Q: The target is archaeal 30S ribosomal protein S3ae: MAKKAAKIKIKKKKWFEIALPKILKGEVFAEALAETPEKLIGRNINASLGDILSASKKHMNIALKINEVKTNTAHTRIKSISVNEHYLSRKTKKNSKISGRKITKTKDGVKVDLRLCAICTSHCLTTTKKEIRKKLEEFINNVVTKTKEEGLIMDLISNNIQLNAKKELHKIYPIRNVELEKLVIE

The starting design is a 67-residue minibinder: SARMRIRELLRIIDRTDSLDEARGAKQEWRDMLERVDAAGGNPDLEPRNARAIIIAIRLIREKERAQ

Structure prediction before any mutation:
């Protein structure tokens, strides 16, 4: 008699907006179709800042994680920001590239792993490369410890930190560019 | 061909001066993804769809700010 009525299930999915972290001004940048907020929480999003922000940032990639959903808006946190490897290769060409890395805490106590590279105007000696790397890693440690997380992220996206690093390293050897390799936020 | 329609919808959003037309093209995109989902597909696994939605949202935001 009432044999099959309970078999028919209509799965309703809803559109959820996905917002950037507050650090990046919290704008909606994506949308996803999901049944419930719980299906979105924990989801990772990898995207180009060229697609999200502007074409001038197409060399920068961001990894985000949905950590909460409120009122049909999923909110994210930054896991990492990195620069495209082919972009770095084009900037390097045949010149010396010196990578520096520090794992330390921001002024407001956030643990980060920051990698920058310096690209020399020409080839340089191994002893000069070692001096450049030491100074670059000192610079990274100083800028991270003196800057809040929000300021660090914004200044890396805007290249302000890279320009300041270039000025400091230029005192040792002529530097063409300093570039972000990767920022990981823990 | 969904790939051709994806490119066409982004082209429309990019080139139009009409905010209503741009929003309509984005809604057509949503409707297409809903049909794929209802047919048992998985619209979220296509990287082109995820990227296209991000680009569409930025383009529409830029048009909103220009007004």
């Amino acid at each position: 008699m009432a044999k099959k009525a309970a078999k028919i299930k209509i799965k309703k999915k809803k559109w959820f907006e996905i917002a950037l972290p507050k650090i990046l001004k919290g704008e909606v940048f994506a949308e996803a179709l999901a049944e419930t907020p719980e299906k979105l929480i924990g989801r990772n999003i990898n995207a180009s800042l060229g697609d999200i922000l502007s074409a001038s940032k197409k060399h920068m990639n961001i990894a985000l994680k949905i950590n909460e959903v409120k009122t049909n808006t999923a909110h994210t946190r930054i896991k990492s920001i990195s620069v495209n490897e082919h972009y770095l290769s084009r900037k390097t060409k045949k010149n010396s590239k010196i990578s520096g890395r520090k794992i330390t805490k921001t002024k407001d106590g956030v643990k980060v792993d920051l990698r920058l590279c310096a690209i020399c105007t020409s080839h340089c000696l191994t002893t000069t490369k070692k001096e450049i790397r030491k100074k670059l890693e000192e610079f990274i440690n100083n800028v991270v410890t003196k800057t809040k997380e929000e300021g660090l992220i914004m200044d890396l996206i805007s290249n302000n930190i890279q320009l300041n690093a270039k000025k400091e390293l230029h005192k040792i050897y002529p530097i063409r560019n300093v570039e972000l390799e990767k920022l990981v936020i823990e | 061909s969904a790939r051709m329609r994806i490119r066409e919808l982004l082209r429309i959003i990019d080139r139009t001066d009409s905010l209503d037309e741009a929003r309509g093209a984005k809604q057509e995109w949503r409707d297409m993804l809903e049909r794929v989902d209802a047919a048992g597909g998985n619209p979220d696994l296509e990287p082109r769809n995820a990227r296209a939605i991000i680009i569409a949202i930025r383009l529409i935001r830029e048009k909103e700010r220009a007004q």

Where do they meet?

A: The binder's second and third helices lie against target strand residues W15, F29, A30, E31 and L33, nearby loops, and a helix bearing D51, I52 and L53. All structures and binding outcomes here are computed, not measured.

Q: Is the A25G/R65D candidate predicted to bind better than the starting design?

A: No, far worse, with no reliable pose. Binder R65 forms a salt bridge with target E27, which aspartate would probably repel. Binder A25 has no steady contact, but glycine may loosen helix 2.

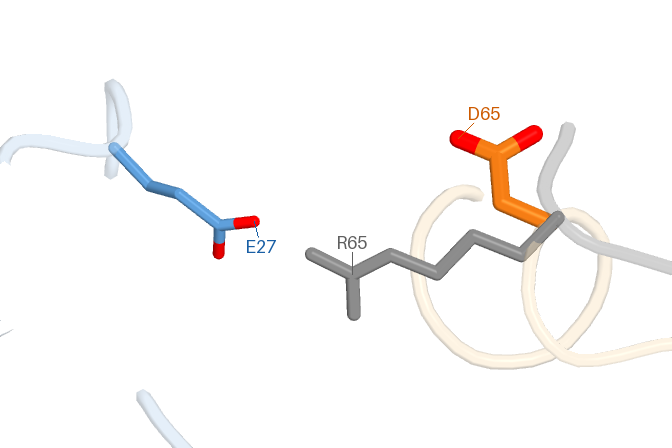
R65D near target E27, overlaid on the parent's pose, with the old side chain gray, the new one orange and target residues blue. Dashes in these pictures mark polar contacts in a single prediction; the text follows the consensus of the predictions, so the two can differ.

Q: Does D37M/I57A strengthen predicted binding?

A: No, it gets much weaker. Binder M37 still touches target L33 but loses the salt bridge to K13. Binder I57 covers target F29, A30 and E31, whereas the small alanine reaches only F29. Either loss could matter.

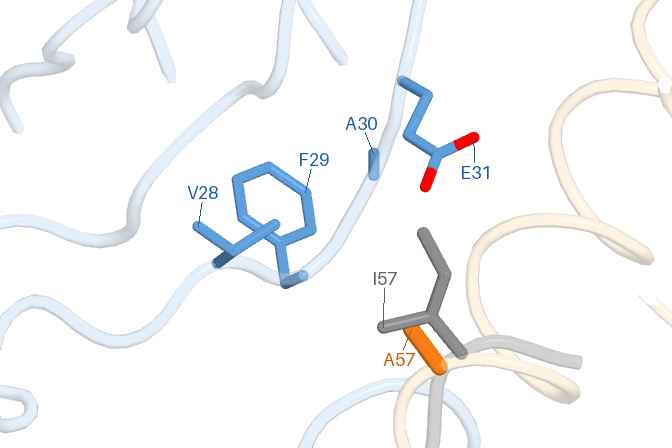
I57A beside target V28, F29, A30 and E31.

Q: Does D44E/R51F make the modelled binder less effective?

A: Yes, less effective. Two salt bridges disappear, binder D44 to target R43 and binder R51 to target D51, and neither replacement finds a steady partner. Binder I54 and I55 also come away from target D51.

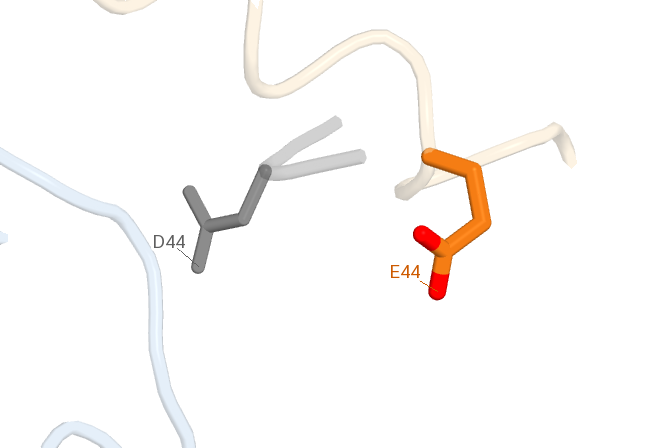
D44E, with the parent overlaid on the new pose and no target residue close enough to draw.

Q: After R30Y/I54E, does predicted binding go down?

A: Yes, sharply, and no dependable pose emerges. In the parent sequence, the best design so far, binder R30 rests on target W15 and pairs with E31, while I54 nestles among target F29, A30, D51 and I52. Tyrosine lacks the positive charge, and glutamate probably suits that largely nonpolar, partly acidic pocket poorly.

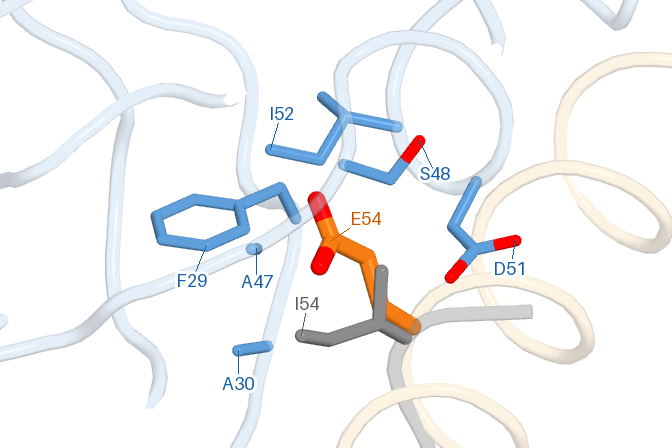
I54E overlaid on the parent's pose, near target F29, A30, D51 and I52.

Q: With R51K/I54T, do we lose predicted affinity?

A: No, it is roughly kept, and the parent stays. Binder K51 preserves the salt bridge to target D51. Binder T54, branched near the backbone like isoleucine, still meets target F29, D51 and I52, trading its A30 contact for a hydrogen bond to F29's backbone.

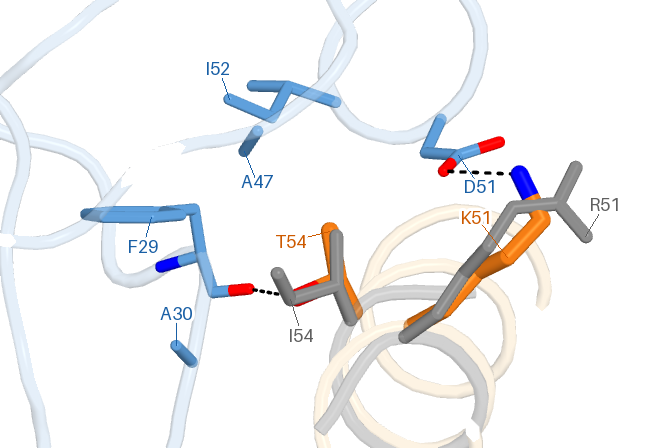
R51K/I54T with target F29, A30, A47, D51 and I52.

Q: Is D37E/I55Y expected to bind worse?

A: Yes, much worse. Binder E37 touches target K13 but loses the salt bridge and the L33 contact. Binder Y55 only grazes target D51, which isoleucine rests against. Neighbouring I54 loses most of its pocket, suggesting that the larger side chains shift the helix.

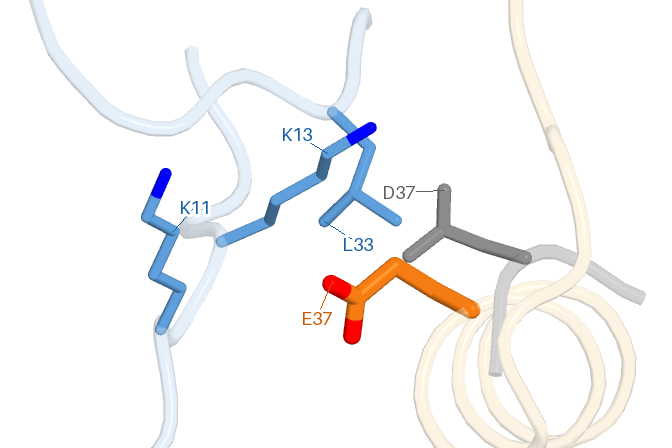
D37E near target K11, K13 and L33.

Q: Is E34H/I54H a better binder than the parent in the predictions?

A: No, a far poorer one, without a trustworthy pose. The mutations remove binder E34, which hydrogen-bonds to target W15, and put a flat, polar ring in binder I54's pocket. Their effects cannot be separated.

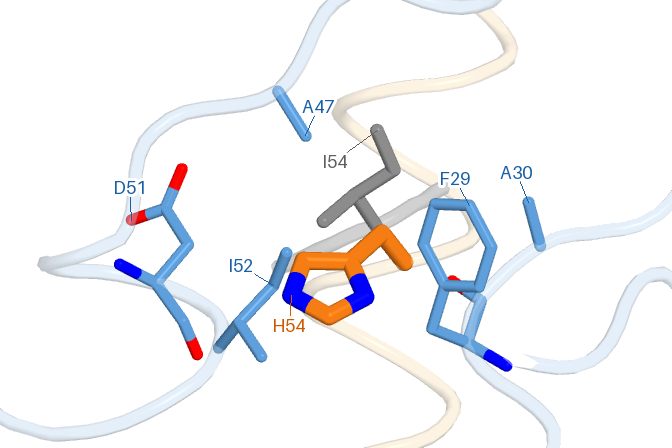
I54H among target F29, A30, A47, D51 and I52.

Q: Does N42D/D44S strengthen the modelled hold on the target?

A: Yes, and it becomes the parent sequence. Binder loop position 42, previously without a steady contact, takes over the salt bridge to target R43. Binder S44 settles against target W15, A32 and L33, hydrogen-bonding to L33's backbone, and binder L45 gains target A32, R43 and I45. Moving the charge seems to let the start of helix 3 sit closer.

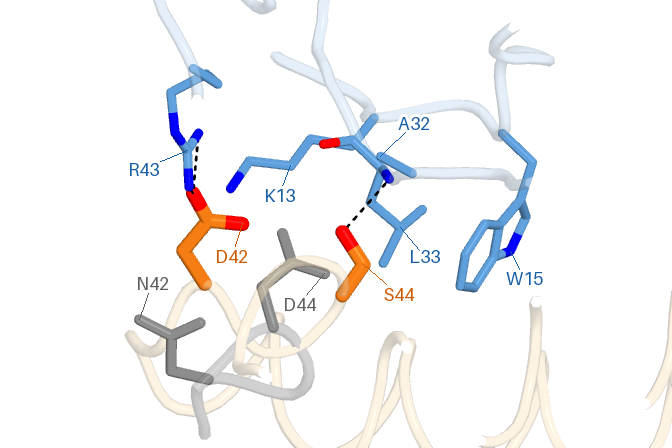
N42D/D44S with target K13, W15, A32, L33 and R43.

Q: Does S44V/I54N make predicted binding less effective?

A: Yes, far less, and the pose becomes uncertain. Valine lacks binder S44's hydroxyl and may crowd its spot by target L33. Asparagine at binder 54 offers little nonpolar surface to target F29 and I52.

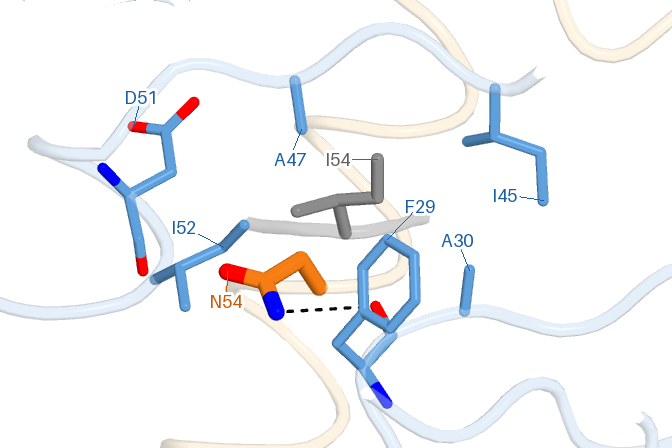
I54N near target F29, A30, D51 and I52.

Q: After K26Y/G41Q, does computed binding drop?

A: Yes, it drops. Binder Y26 touches and hydrogen-bonds to target E31, but lysine's salt bridge is gone. Binder loop position 41 only brushes target K13 either way. Binder R51 and I54 also lose packing against target D51.

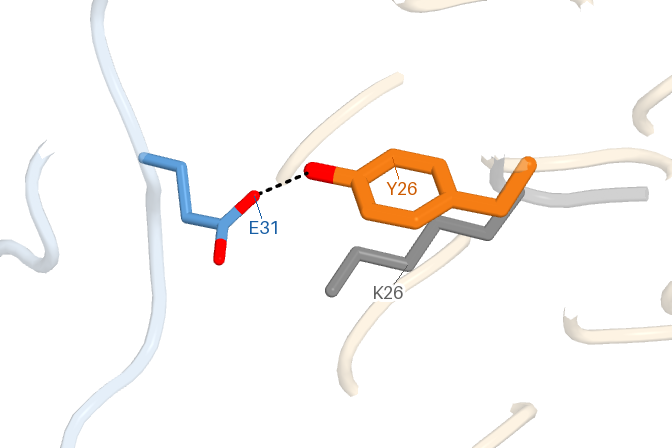
K26Y beside target E31.

Q: Does W29L/L33Y cost predicted affinity?

A: No, we gain affinity, and both mutations carry forward. Binder L33 touches only target W15, while tyrosine's larger ring spans target W15 and L33. Binder R58 adds a hydrogen bond to target G50's backbone, though binder S44 loses that bond it had to target L33, along with its W15 and A32 contacts. Binder position 29 has no steady contact either way but could contribute indirectly.

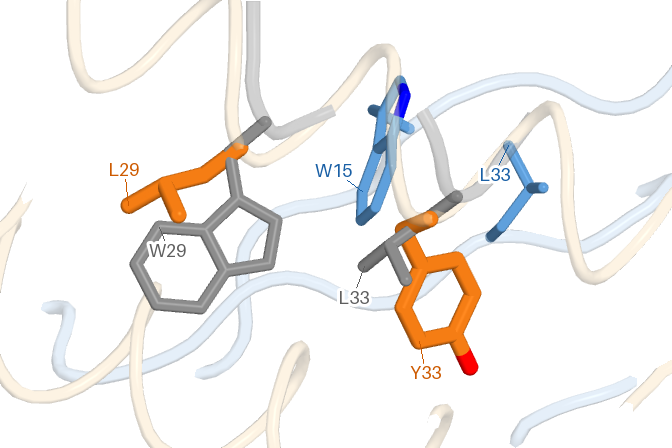
W29L/L33Y with target W15 and L33.

Q: Is Y33F/I54K expected to bind worse?

A: Yes, worse. Without the hydroxyl, binder F33 keeps target W15 but loses L33. Binder K54 lies along target F29, A30, A47 and I52 without forming a salt bridge, so its charge may go uncompensated.

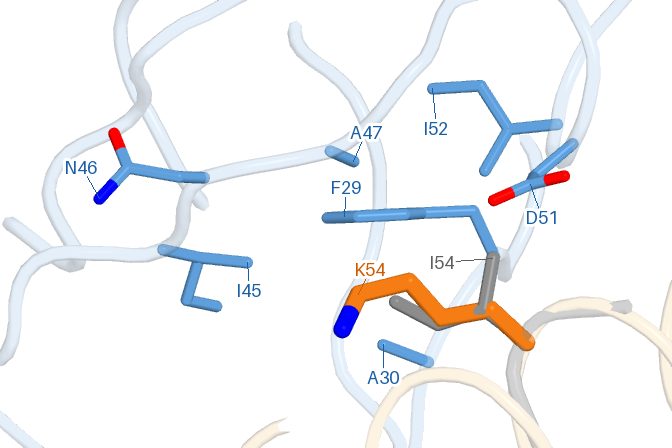
I54K near target F29, A30, A47, D51 and I52.

Q: Is L29W/I54M predicted to beat the parent?

A: No, it is far poorer. The restored binder W29 has no steady target contact, and M54 exchanges target D51 for A47 while keeping the rest of the pocket. These modest changes don't explain so large a fall.

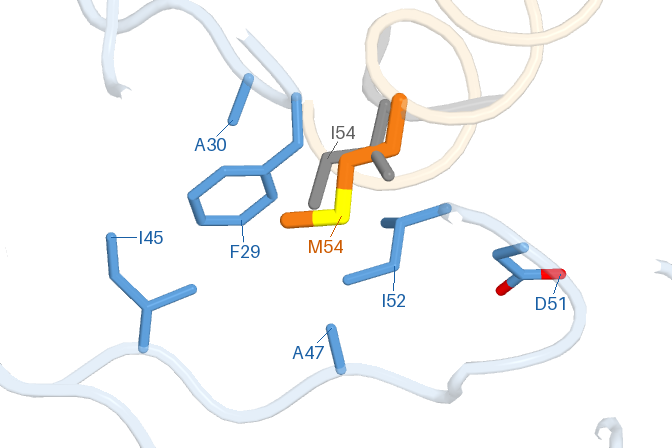
I54M near target F29, A30, A47, D51 and I52.

Q: Does D37N/R58D tighten modelled binding?

A: No, it weakens greatly. Binder N37 reduces the salt bridge with target K13 to a hydrogen bond. Binder R58 hydrogen-bonds to the backbone of target G50 and D51 and lies against D51, I52 and L53. Aspartate scarcely reaches D51 and probably repels it.

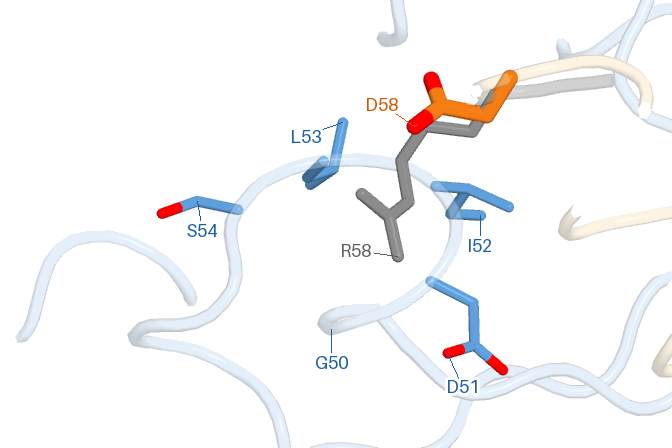
R58D beside target G50, D51, I52, L53 and S54.

Q: Does K26N/I54L leave the binder less effective in the predictions?

A: Yes, less effective. Binder N26 loses the salt bridge to target E31, and L54 loses target I52. Leucine is as hydrophobic as isoleucine, so any cost there presumably comes from shape.

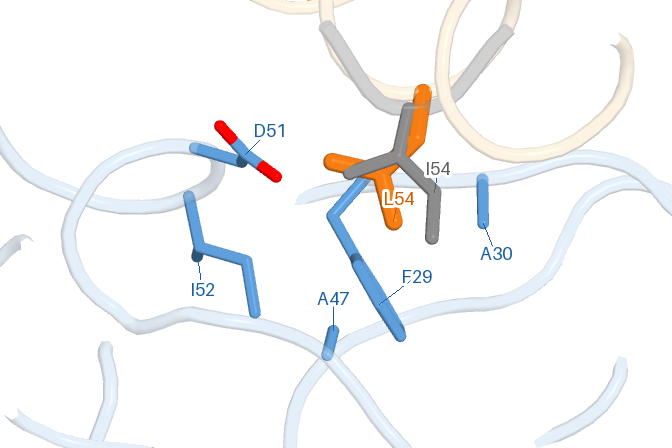
I54L among target F29, A30, A47, D51 and I52.

Q: After R30V/I54W, does predicted binding go down?

A: Yes, steeply. Binder V30 keeps target W15 but cannot pair with E31. Binder W54, apparently too bulky for the pocket, leaves target F29, D51 and I52 for I45 and A47, retaining only A30. Binder I53 loses target W15 and E31.

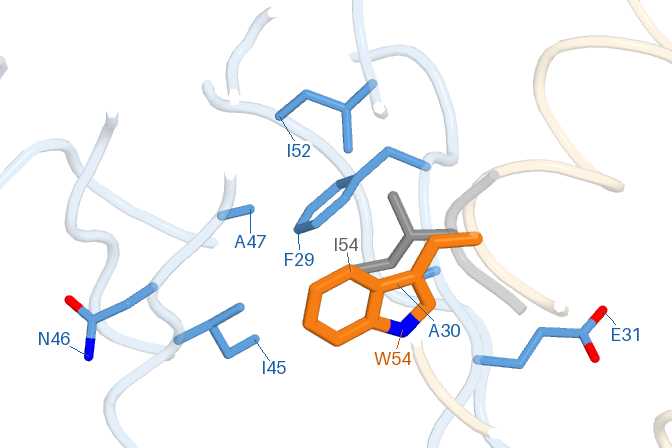
I54W near target F29, A30, I45, A47 and I52.

Q: With D37Q/R58V, do we lose computed affinity?

A: No, it stays about level, and the parent is retained. Binder Q37 has no steady contact, and V58 keeps only target I52. The contacts don't explain this tolerance, but neither D37 nor R58 appears indispensable. That points tentatively to the added negative charge as the trouble in D37N/R58D.

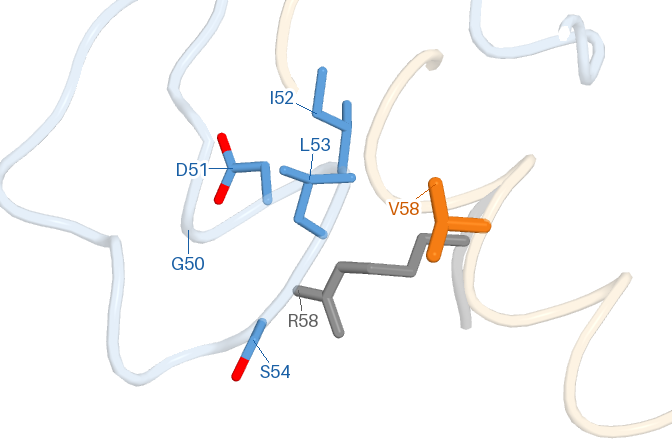
R58V beside target G50, D51, I52, L53 and S54.

Q: Is E21V/P47A expected to bind worse?

A: No, better, and both mutations are kept. Neither binder position steadily touches the target before or after, so contacts offer no explanation. Replacing proline with alanine might steady helix 3, but that is conjecture.

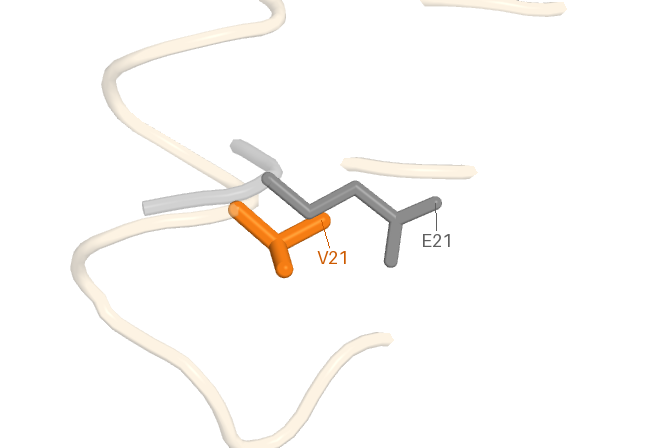
E21V, with no target residue close enough to draw.

Q: Which design is best overall?

A: The one carrying E21V/W29L/L33Y/N42D/D44S/P47A, predicted to bind far better than the start, with a confidently modelled interface: SARMRIRELLRIIDRTDSLDVARGAKQELRDMYERVDAAGGDPSLEARNARAIIIAIRLIREKERAQ

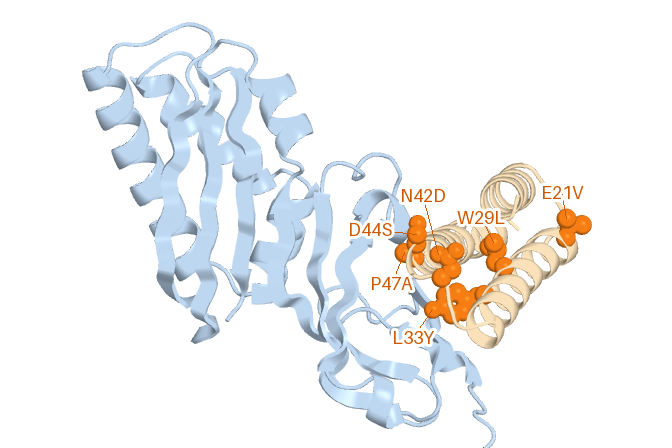
The final complex, with the target pale blue, the binder pale orange and side chains differing from the start as orange spheres.

Q: What does this target want from a binder?

A: The predictions favor a nonpolar centre edged with complementary charges, though paired mutations make each position's role an inference. Binder I54 fills the pocket of target F29, A30, D51 and I52, with I53, I55 and I57 packing around it. Position 54 appears to prefer a compact side chain branched near the backbone, since only the threonine candidate matches isoleucine. Target W15 takes binder Y33's ring, R30's long chain and a hydrogen bond from E34.

At the edges, the predictions favor positive residues at binder 26 and 30 for target E31, at 51 for target D51, and at 61 and 65 for target E27. They also favor aspartate at binder 42 together with serine at 44. Binder D37 and R58 fit their surroundings but can be replaced.

The changes to avoid are bulky or charged side chains at binder 54, shrinking 57, removing the positive charges facing target E31, and placing acids opposite target D51 or E27.